# Nanobody variants against an Enterococcus DUF3850 protein

The target was a DUF3850 domain-containing protein from Enterococcus sp. 9E7_DIV0242.

Target sequence (possibly one domain of the protein): MSLTKKLGERRVHQLKTDPEWFKDARRGVKKFEIRSNDRDFCKGDIVILEEYNRETKEYSGESIIVEVIYICDFEQKHNNIVFGFEKLYHCTGLTAI

Starting nanobody, numbered sequentially along the chain: QVQLQESGGGLVQAGGSLRLSCAASAAGYSVLLMGWYRQAPGKERAAAAAATDSGSTSAADSVKGRFTISRDNAKNTVYLQMNSLKPEDTAVYYCAAIVKGSGSRFYWGQGTQVTVSS

Co-folded model of the target and the binder:
């Protein structure tokens, strides 16, 4: 995509999410993430939260797609950031690759 | 290289119906999700409905039971059947897609106007 055709395009990040936190995000109760800022998260980015069980090392196949609406690094340790999000969709079958 | 082509908007009386279409030109890529946002005058964009490549669908509470989303994976085309339209449904409706390539990207189109008169 050329620079002149970036209108209407957003970066997408895929993040593993513990089942417990995924459940709260799916329900609309949890509206933020605390993550290492290794992705240069920006307001307007799209994040796919992928339910992942670290014990079984498997994805459930469930995903929540969110838009980043707020960024904060105030008083965070170790290059961490907090981003706030709005849930867009709850989806199944998005964990391909 | 990815283009979204919306159609089907227009003017309709309250209680009426419209069918929106959006085709994605994304040959050689997986289109993971296609869906619709809408933005009413003076308001932020809000998700309306979406469909995944596996056939899972979602819809905003404000449109459940009135709007039905469907998707033709062979054509990379999504449809939004909008029934029992209300003046509150007046908005620009944007097609949206998540496309998997060397990196995933989210695209949205230029929009189609839906106007519901009372």

All structures here were computed, so every effect on binding is a prediction rather than a measurement.

## 1. Binder positions 33 and 50

The first variant combined L to F at position 33 in CDR1 with A to V at position 50 in CDR2. Both original residues rested against target Y89. Relative to the incumbent (the best design so far, here the starting one), the pair was predicted to impair binding. No reliable pose emerged. Two larger side chains may have crowded Y89, though either edit could have been responsible.

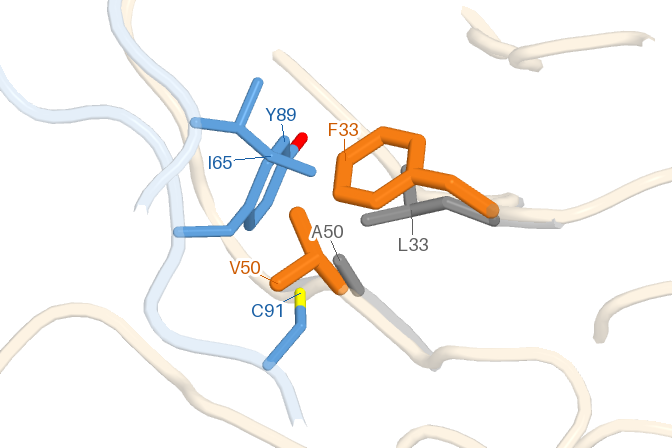
L to F at 33 and A to V at 50, overlaid on the earlier pose near target I65, Y89 and C91, with old side chains gray, new ones orange and target residues blue. Each close-up shows one of several predicted models, with close polar atoms joined by dashes; a bond that most other predictions lack is treated as absent in the text.

## 2. Binder positions 50 and 58

Both edits fell in CDR2: A to W at position 50 and S to Y at position 58. A50 lay against target Y89, while S58 only grazed Y89 and H90. Together they were predicted to impair binding, and the binder's placement became uncertain. There may have been too little room for the added aromatic bulk beside this target strand.

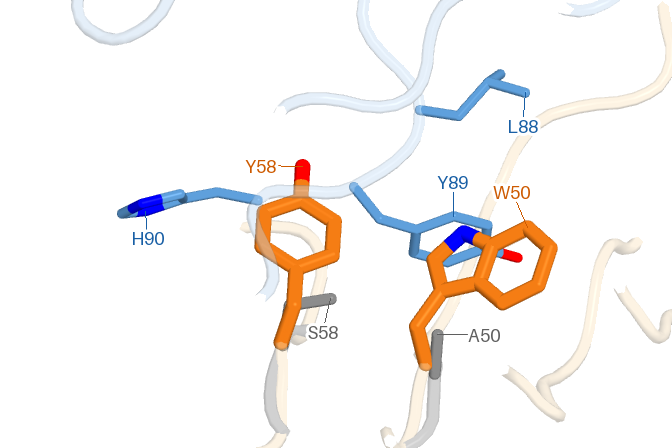
A to W at 50 and S to Y at 58, overlaid on the earlier pose near target L88, Y89 and H90.

## 3. Binder position 58

S to T at position 58 added a methyl group to the serine that brushed target Y89 and H90. Predicted binding stayed about the same. The binder took a different pose, with T58 against target V12 and Q14 and hydrogen-bonded to Q14. These contacts belonged to another arrangement that offered no clear advantage, and the incumbent stayed.

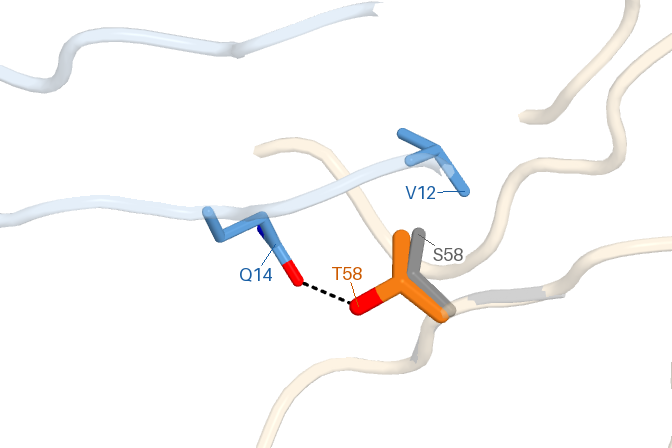
S to T at 58 near target V12 and Q14, with the old binder overlaid on the new pose.

## 4. Binder position 105

In CDR3, R105 lay against target E9 and formed a salt bridge with it. The edit, R to K at position 105, was predicted to leave binding essentially unchanged. The pose shifted, and K105 made no lasting target contact despite retaining the positive charge. This suggested that the salt bridge was dispensable.

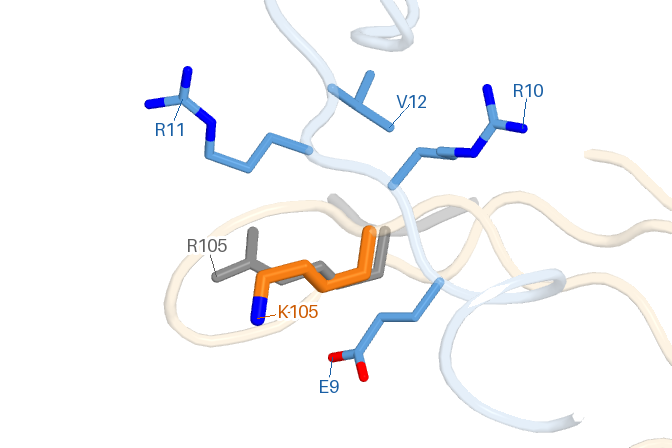
R to K at 105 beside target E9, R10, R11 and V12.

## 5. Binder position 106

This variant carried F to R at position 106 in CDR3. F106 sat against target R10 and I46, and its backbone hydrogen-bonded to that of R10. The edit was predicted to impair binding, and no dependable pose was found. A positive charge probably suited neither the nonpolar I46 nor the similarly charged R10.

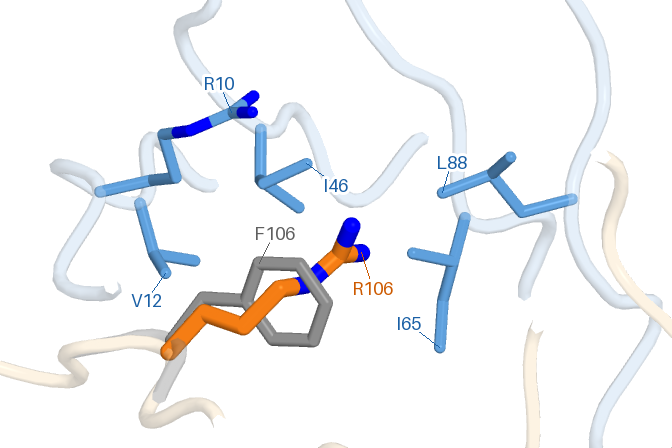
F to R at 106, overlaid on the earlier pose among target R10, V12, I46, I65 and L88.

## 6. Binder position 56

S56 in CDR2 made only glancing contact with target T92. With S to Y at position 56, the prediction was impaired binding. The complex had no well-defined pose. Tyrosine may have been too large where the CDR2 loop approached the end of the target strand.

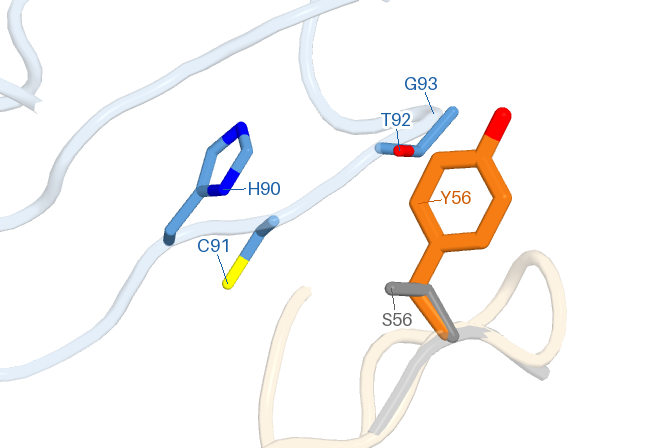
S to Y at 56, overlaid on the earlier pose near target H90, C91, T92 and G93.

## 7. Binder positions 33 and 107

L to D at position 33 came with Y to V at position 107. L33 leaned on target Y89, and Y107, in CDR3, on target E9. The combination was predicted to impair binding and left the pose unresolved. Placing a carboxylate on a largely nonpolar patch could have been costly, as could losing the tyrosine's broad surface; the variant did not separate the two.

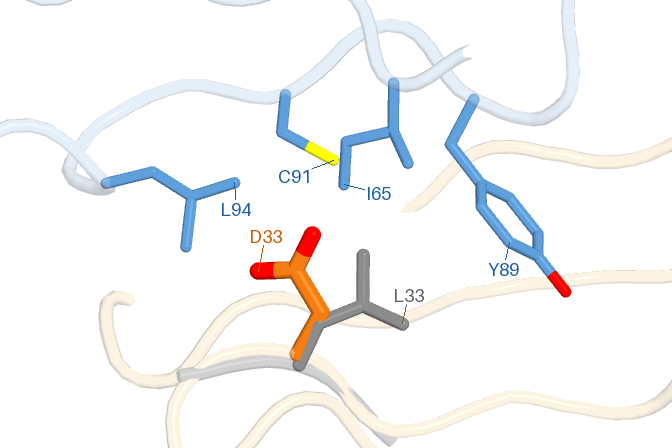
L to D at 33, overlaid on the earlier pose near target I65, Y89, C91 and L94.

## 8. Binder position 106

F to I at position 106 replaced the ring that met target R10 and I46 with a branched aliphatic group. This was predicted to impair binding, with no trustworthy pose to inspect. Since arginine had also fared poorly, the site seemed to need more than hydrophobicity, perhaps the size and flat shape of phenylalanine.

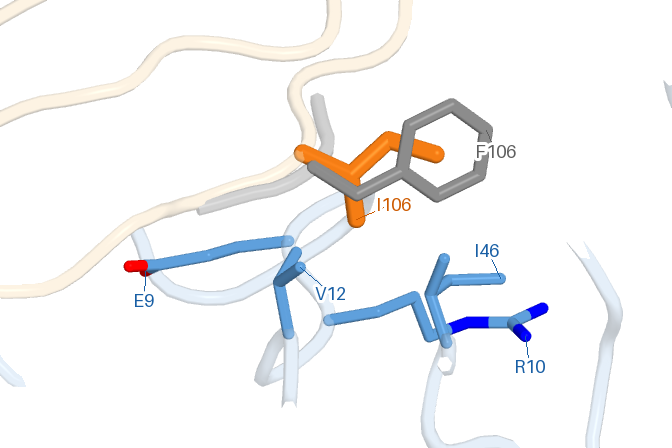
F to I at 106, overlaid on the earlier pose near target E9, R10, V12 and I46.

## 9. Binder position 52

The edit was T to M at position 52, a CDR2 residue in contact with target C91. It made little difference to predicted binding. M52 kept C91 and also reached target L94. The longer side chain evidently fitted, but the extra contact did not displace the incumbent.

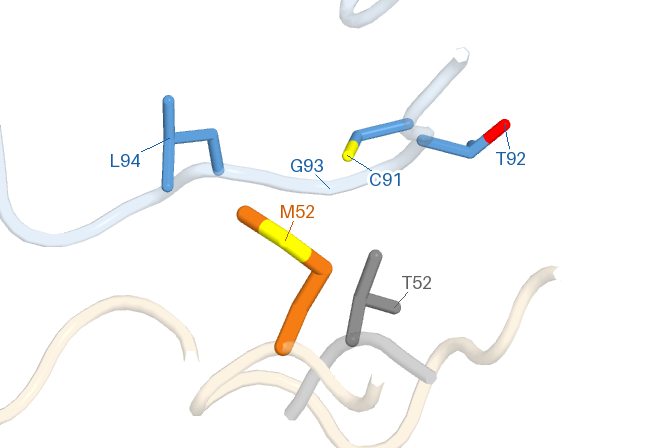
T to M at 52 beside target C91, T92, G93 and L94.

## 10. Binder position 104

S104 in CDR3 rested on target V12. After S to N at position 104, predicted binding was about level with the incumbent's. The binder adopted another pose, in which N104 only skimmed target L88. A polar amide probably had little to offer the nonpolar V12.

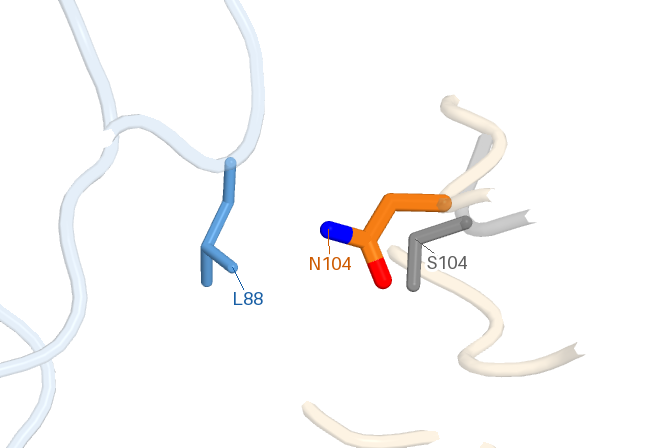
S to N at 104 near target L88, with the old binder overlaid on the new pose.

## 11. Binder position 104

S to M at position 104 put a long, flexible side chain in place of the serine on target V12. The edit was predicted to improve binding greatly, and this variant became the incumbent. M104 lay across target V12 and Q14 and formed a backbone-to-backbone hydrogen bond with V12, while binder W108 gained contact with target E9.

Methionine probably covered nonpolar surface that serine and asparagine could not. Its backbone bond also extended the strand-like pairing already made by binder F106 with target R10 and binder W108 with target G8.

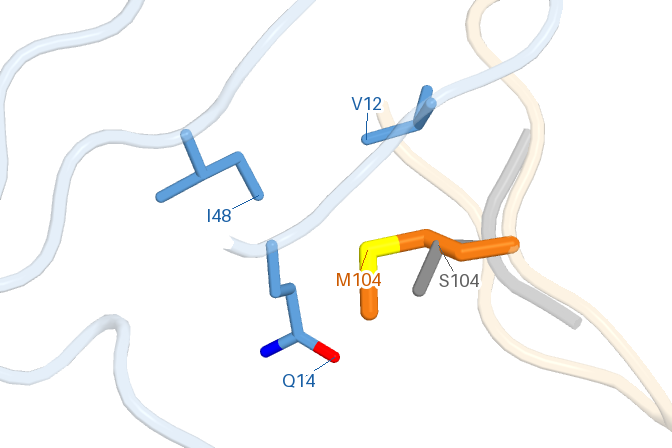
S to M at 104 beside target V12, Q14 and I48.

## 12. Binder positions 50 and 106

This variant joined A to G at position 50 with F to L at position 106. A50 touched target Y89; F106 touched target I46 and paired with the R10 backbone. Binding was predicted to be severely impaired, and no credible pose remained. Both edits trimmed nonpolar side chains, plausibly leaving gaps at separate parts of the interface, but their individual costs were unknown.

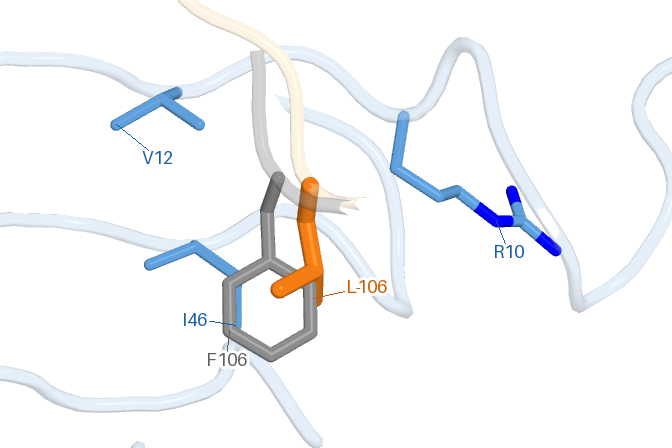
F to L at 106 near target R10, V12 and I46.

## 13. Binder position 58

In the incumbent, S58 hydrogen-bonded to the backbone of target H90. S to D at position 58 was predicted to improve binding and was carried forward. D58 kept that bond and settled against H90. Farther away, binder V2, L4 and Y107 all gained contact with target L7.

A compact carboxylate can accept hydrogen bonds well and may have suited this strand edge better than the hydroxyl-bearing residues tried there. The distant contacts suggested that the whole binder had also seated more closely.

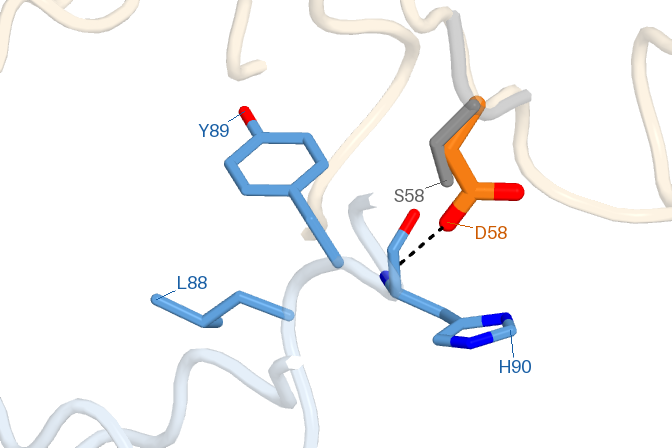
S to D at 58 beside target L88, Y89 and H90.

## 14. Binder positions 100 and 103

CDR3 received K to R at position 100 and G to P at position 103. K100 grazed target A96, and G103 had no consistent target contact. The two edits were predicted to impair binding, so the incumbent stood. R100 hydrogen-bonded to the backbone of target T95 and P103 stayed clear of the target, but binder V2, L4 and Y107 lost target L7. Proline might have constrained the loop just before M104, although this variant did not isolate it.

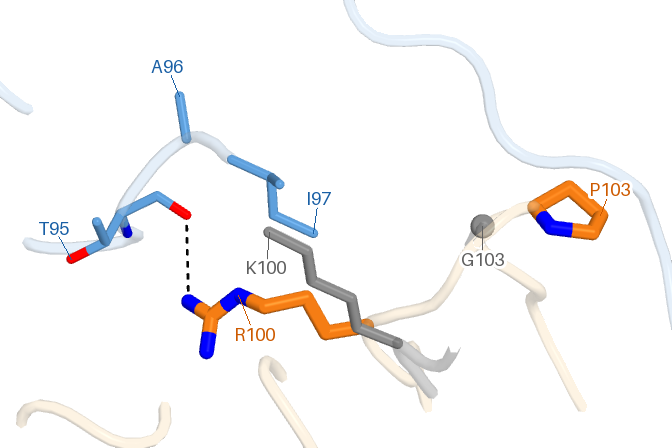
K to R at 100 and G to P at 103, with target T95, A96 and I97.

## 15. Binder positions 53 and 105

D to P at position 53 in CDR2 accompanied R to T at position 105 in CDR3. D53 had no stable target contact, whereas R105 lay against target E9 and R11 and formed a salt bridge with E9. The pair was predicted to improve binding, and both edits entered the incumbent.

P53 lightly touched target G93, and T105 brushed E9, R10 and V12. Binder L33 gained target L94, and binder T52 hydrogen-bonded to the backbone of target T92. Proline may have steadied CDR2, or threonine may have favored an extended CDR3 backbone while removing a positive charge near target R11. Neither edit could be credited alone.

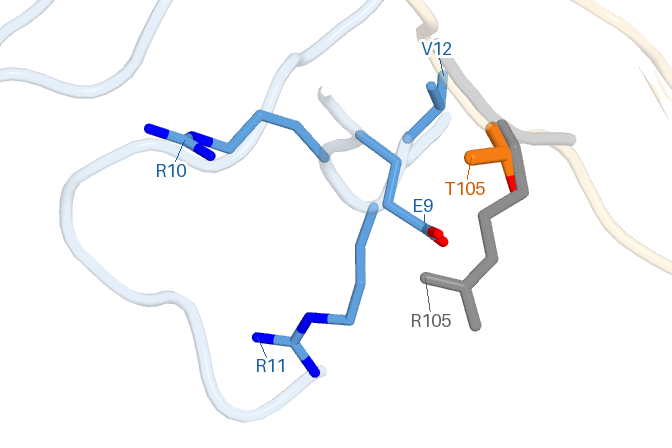
R to T at 105 beside target E9, R10, R11 and V12.

## 16. Binder position 100

K to R at position 100 was now tested alone, where the lysine had no persistent target contact. Predicted binding hardly moved, and the edit was not kept. R100 just reached target T95, and binder R45 no longer sat close to the like-charged target R10. The neutral result pointed toward P103 as the problem in variant 14, although the incumbent had changed since then.

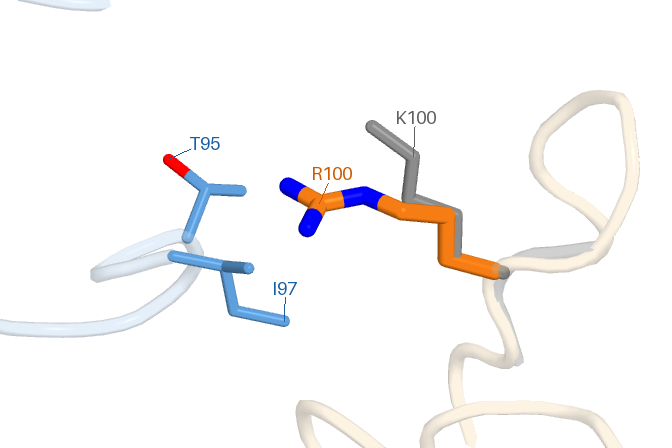
K to R at 100 near target T95 and I97.

## 17. Binder positions 30 and 100

S to K at position 30 in CDR1 was paired with K to R at position 100. Neither original residue engaged the target steadily. The prediction showed no appreciable change in binding. K30 remained out of contact and R100 only skirted target T95 and I97, so both positions appeared peripheral.

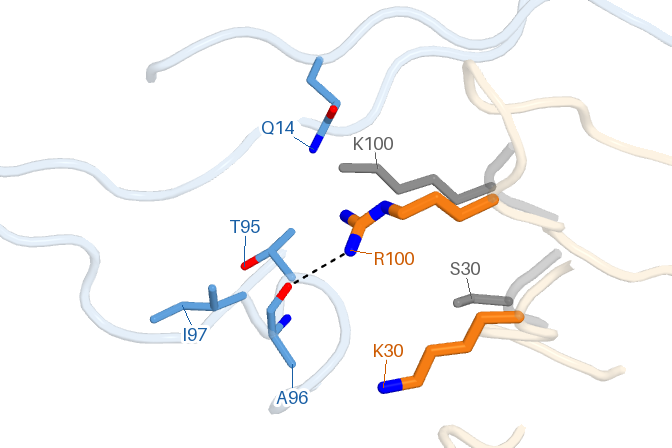
S to K at 30 and K to R at 100, with target Q14, T95, A96 and I97.

## 18. Binder position 34

M to Q at position 34 altered a CDR1 residue with no regular target contact. The edit was predicted to be roughly neutral for binding and was not adopted. Q34 also stayed away from the target, while binder T52 lost its contact with target L94 and its hydrogen bond to T92. The contacts did not explain why those losses mattered so little.

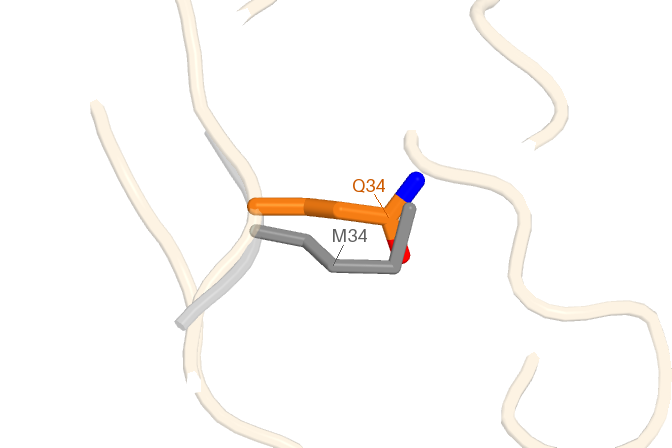
M to Q at 34, with no target residue close enough to be drawn.

## 19. Binder positions 52 and 106

T to L at position 52 came with F to Y at position 106. T52 touched target C91 and L94 and hydrogen-bonded to the T92 backbone; F106 met target I46 and paired with the R10 backbone. This variant was predicted to impair binding sharply.

Y106 kept those interactions and also lay against R10. L52 retained only L94, binder L33 lost L94, and binder S54 and S56 lost their hydrogen bonds to the T92 backbone. The disruption around CDR2 suggested a poor fit for leucine, but methionine had been tolerated there in an earlier design, and a cost from the tyrosine hydroxyl could not be excluded.

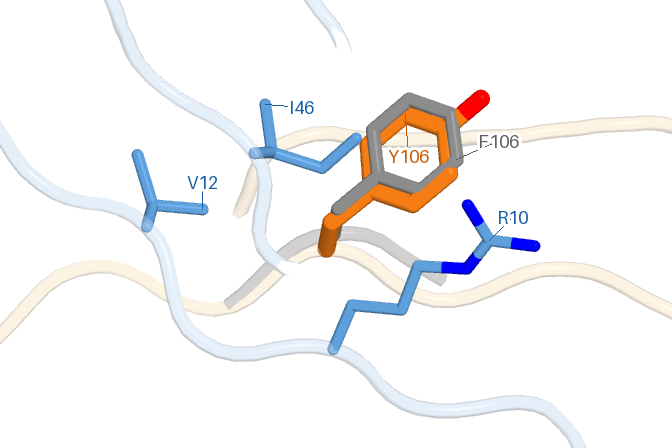
F to Y at 106 beside target R10, V12 and I46.

## The final design and what the target favored

Variant 15 was the overall best, carrying S to M at position 104, S to D at position 58, D to P at position 53 and R to T at position 105. It was predicted to bind far better than the starting nanobody, with a confidently modeled interface.

Final sequence: QVQLQESGGGLVQAGGSLRLSCAASAAGYSVLLMGWYRQAPGKERAAAAAATPSGSTDAADSVKGRFTISRDNAKNTVYLQMNSLKPEDTAVYYCAAIVKGSGMTFYWGQGTQVTVSS

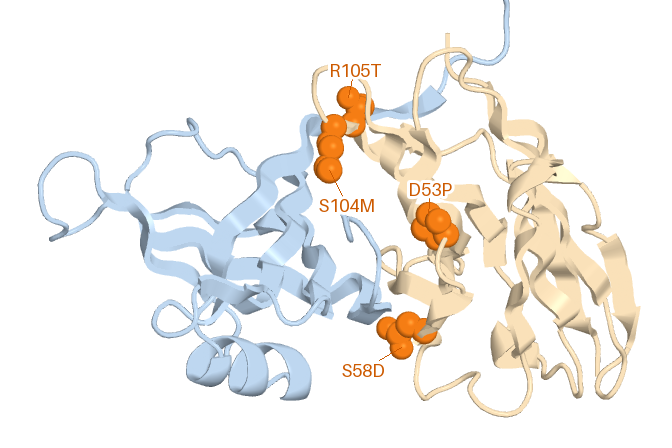
The whole final complex, with the target pale blue, the binder pale orange and side chains that differ from the start as orange spheres.

The predictions favored backbone pairing along one target strand, with binder M104, F106 and W108 bonded to target V12, R10 and G8. Position 104 did best with a long nonpolar side chain over V12 and Q14. Position 106 favored phenylalanine against target I46: arginine and isoleucine each impaired predicted binding, as did paired edits containing leucine or tyrosine. Binder V2, L4 and Y107 covered target L7, and the salt bridge from position 105 to target E9 was unnecessary.

Around target Y89, the predictions favored keeping the modest nonpolar side chains of binder L33 and A50, although these were only changed alongside other edits. Along target H90 to T92, they favored compact hydrogen-bonding residues, namely binder T52, S54, S56 and D58, with P53 and T105 supported only as a pair. They argued against aromatic bulk at binder position 56 and, less directly, against bulk at 50 or 58, charge at 33 and proline at 103. The edits tried at binder positions 30, 34 and 100 offered no predicted gain.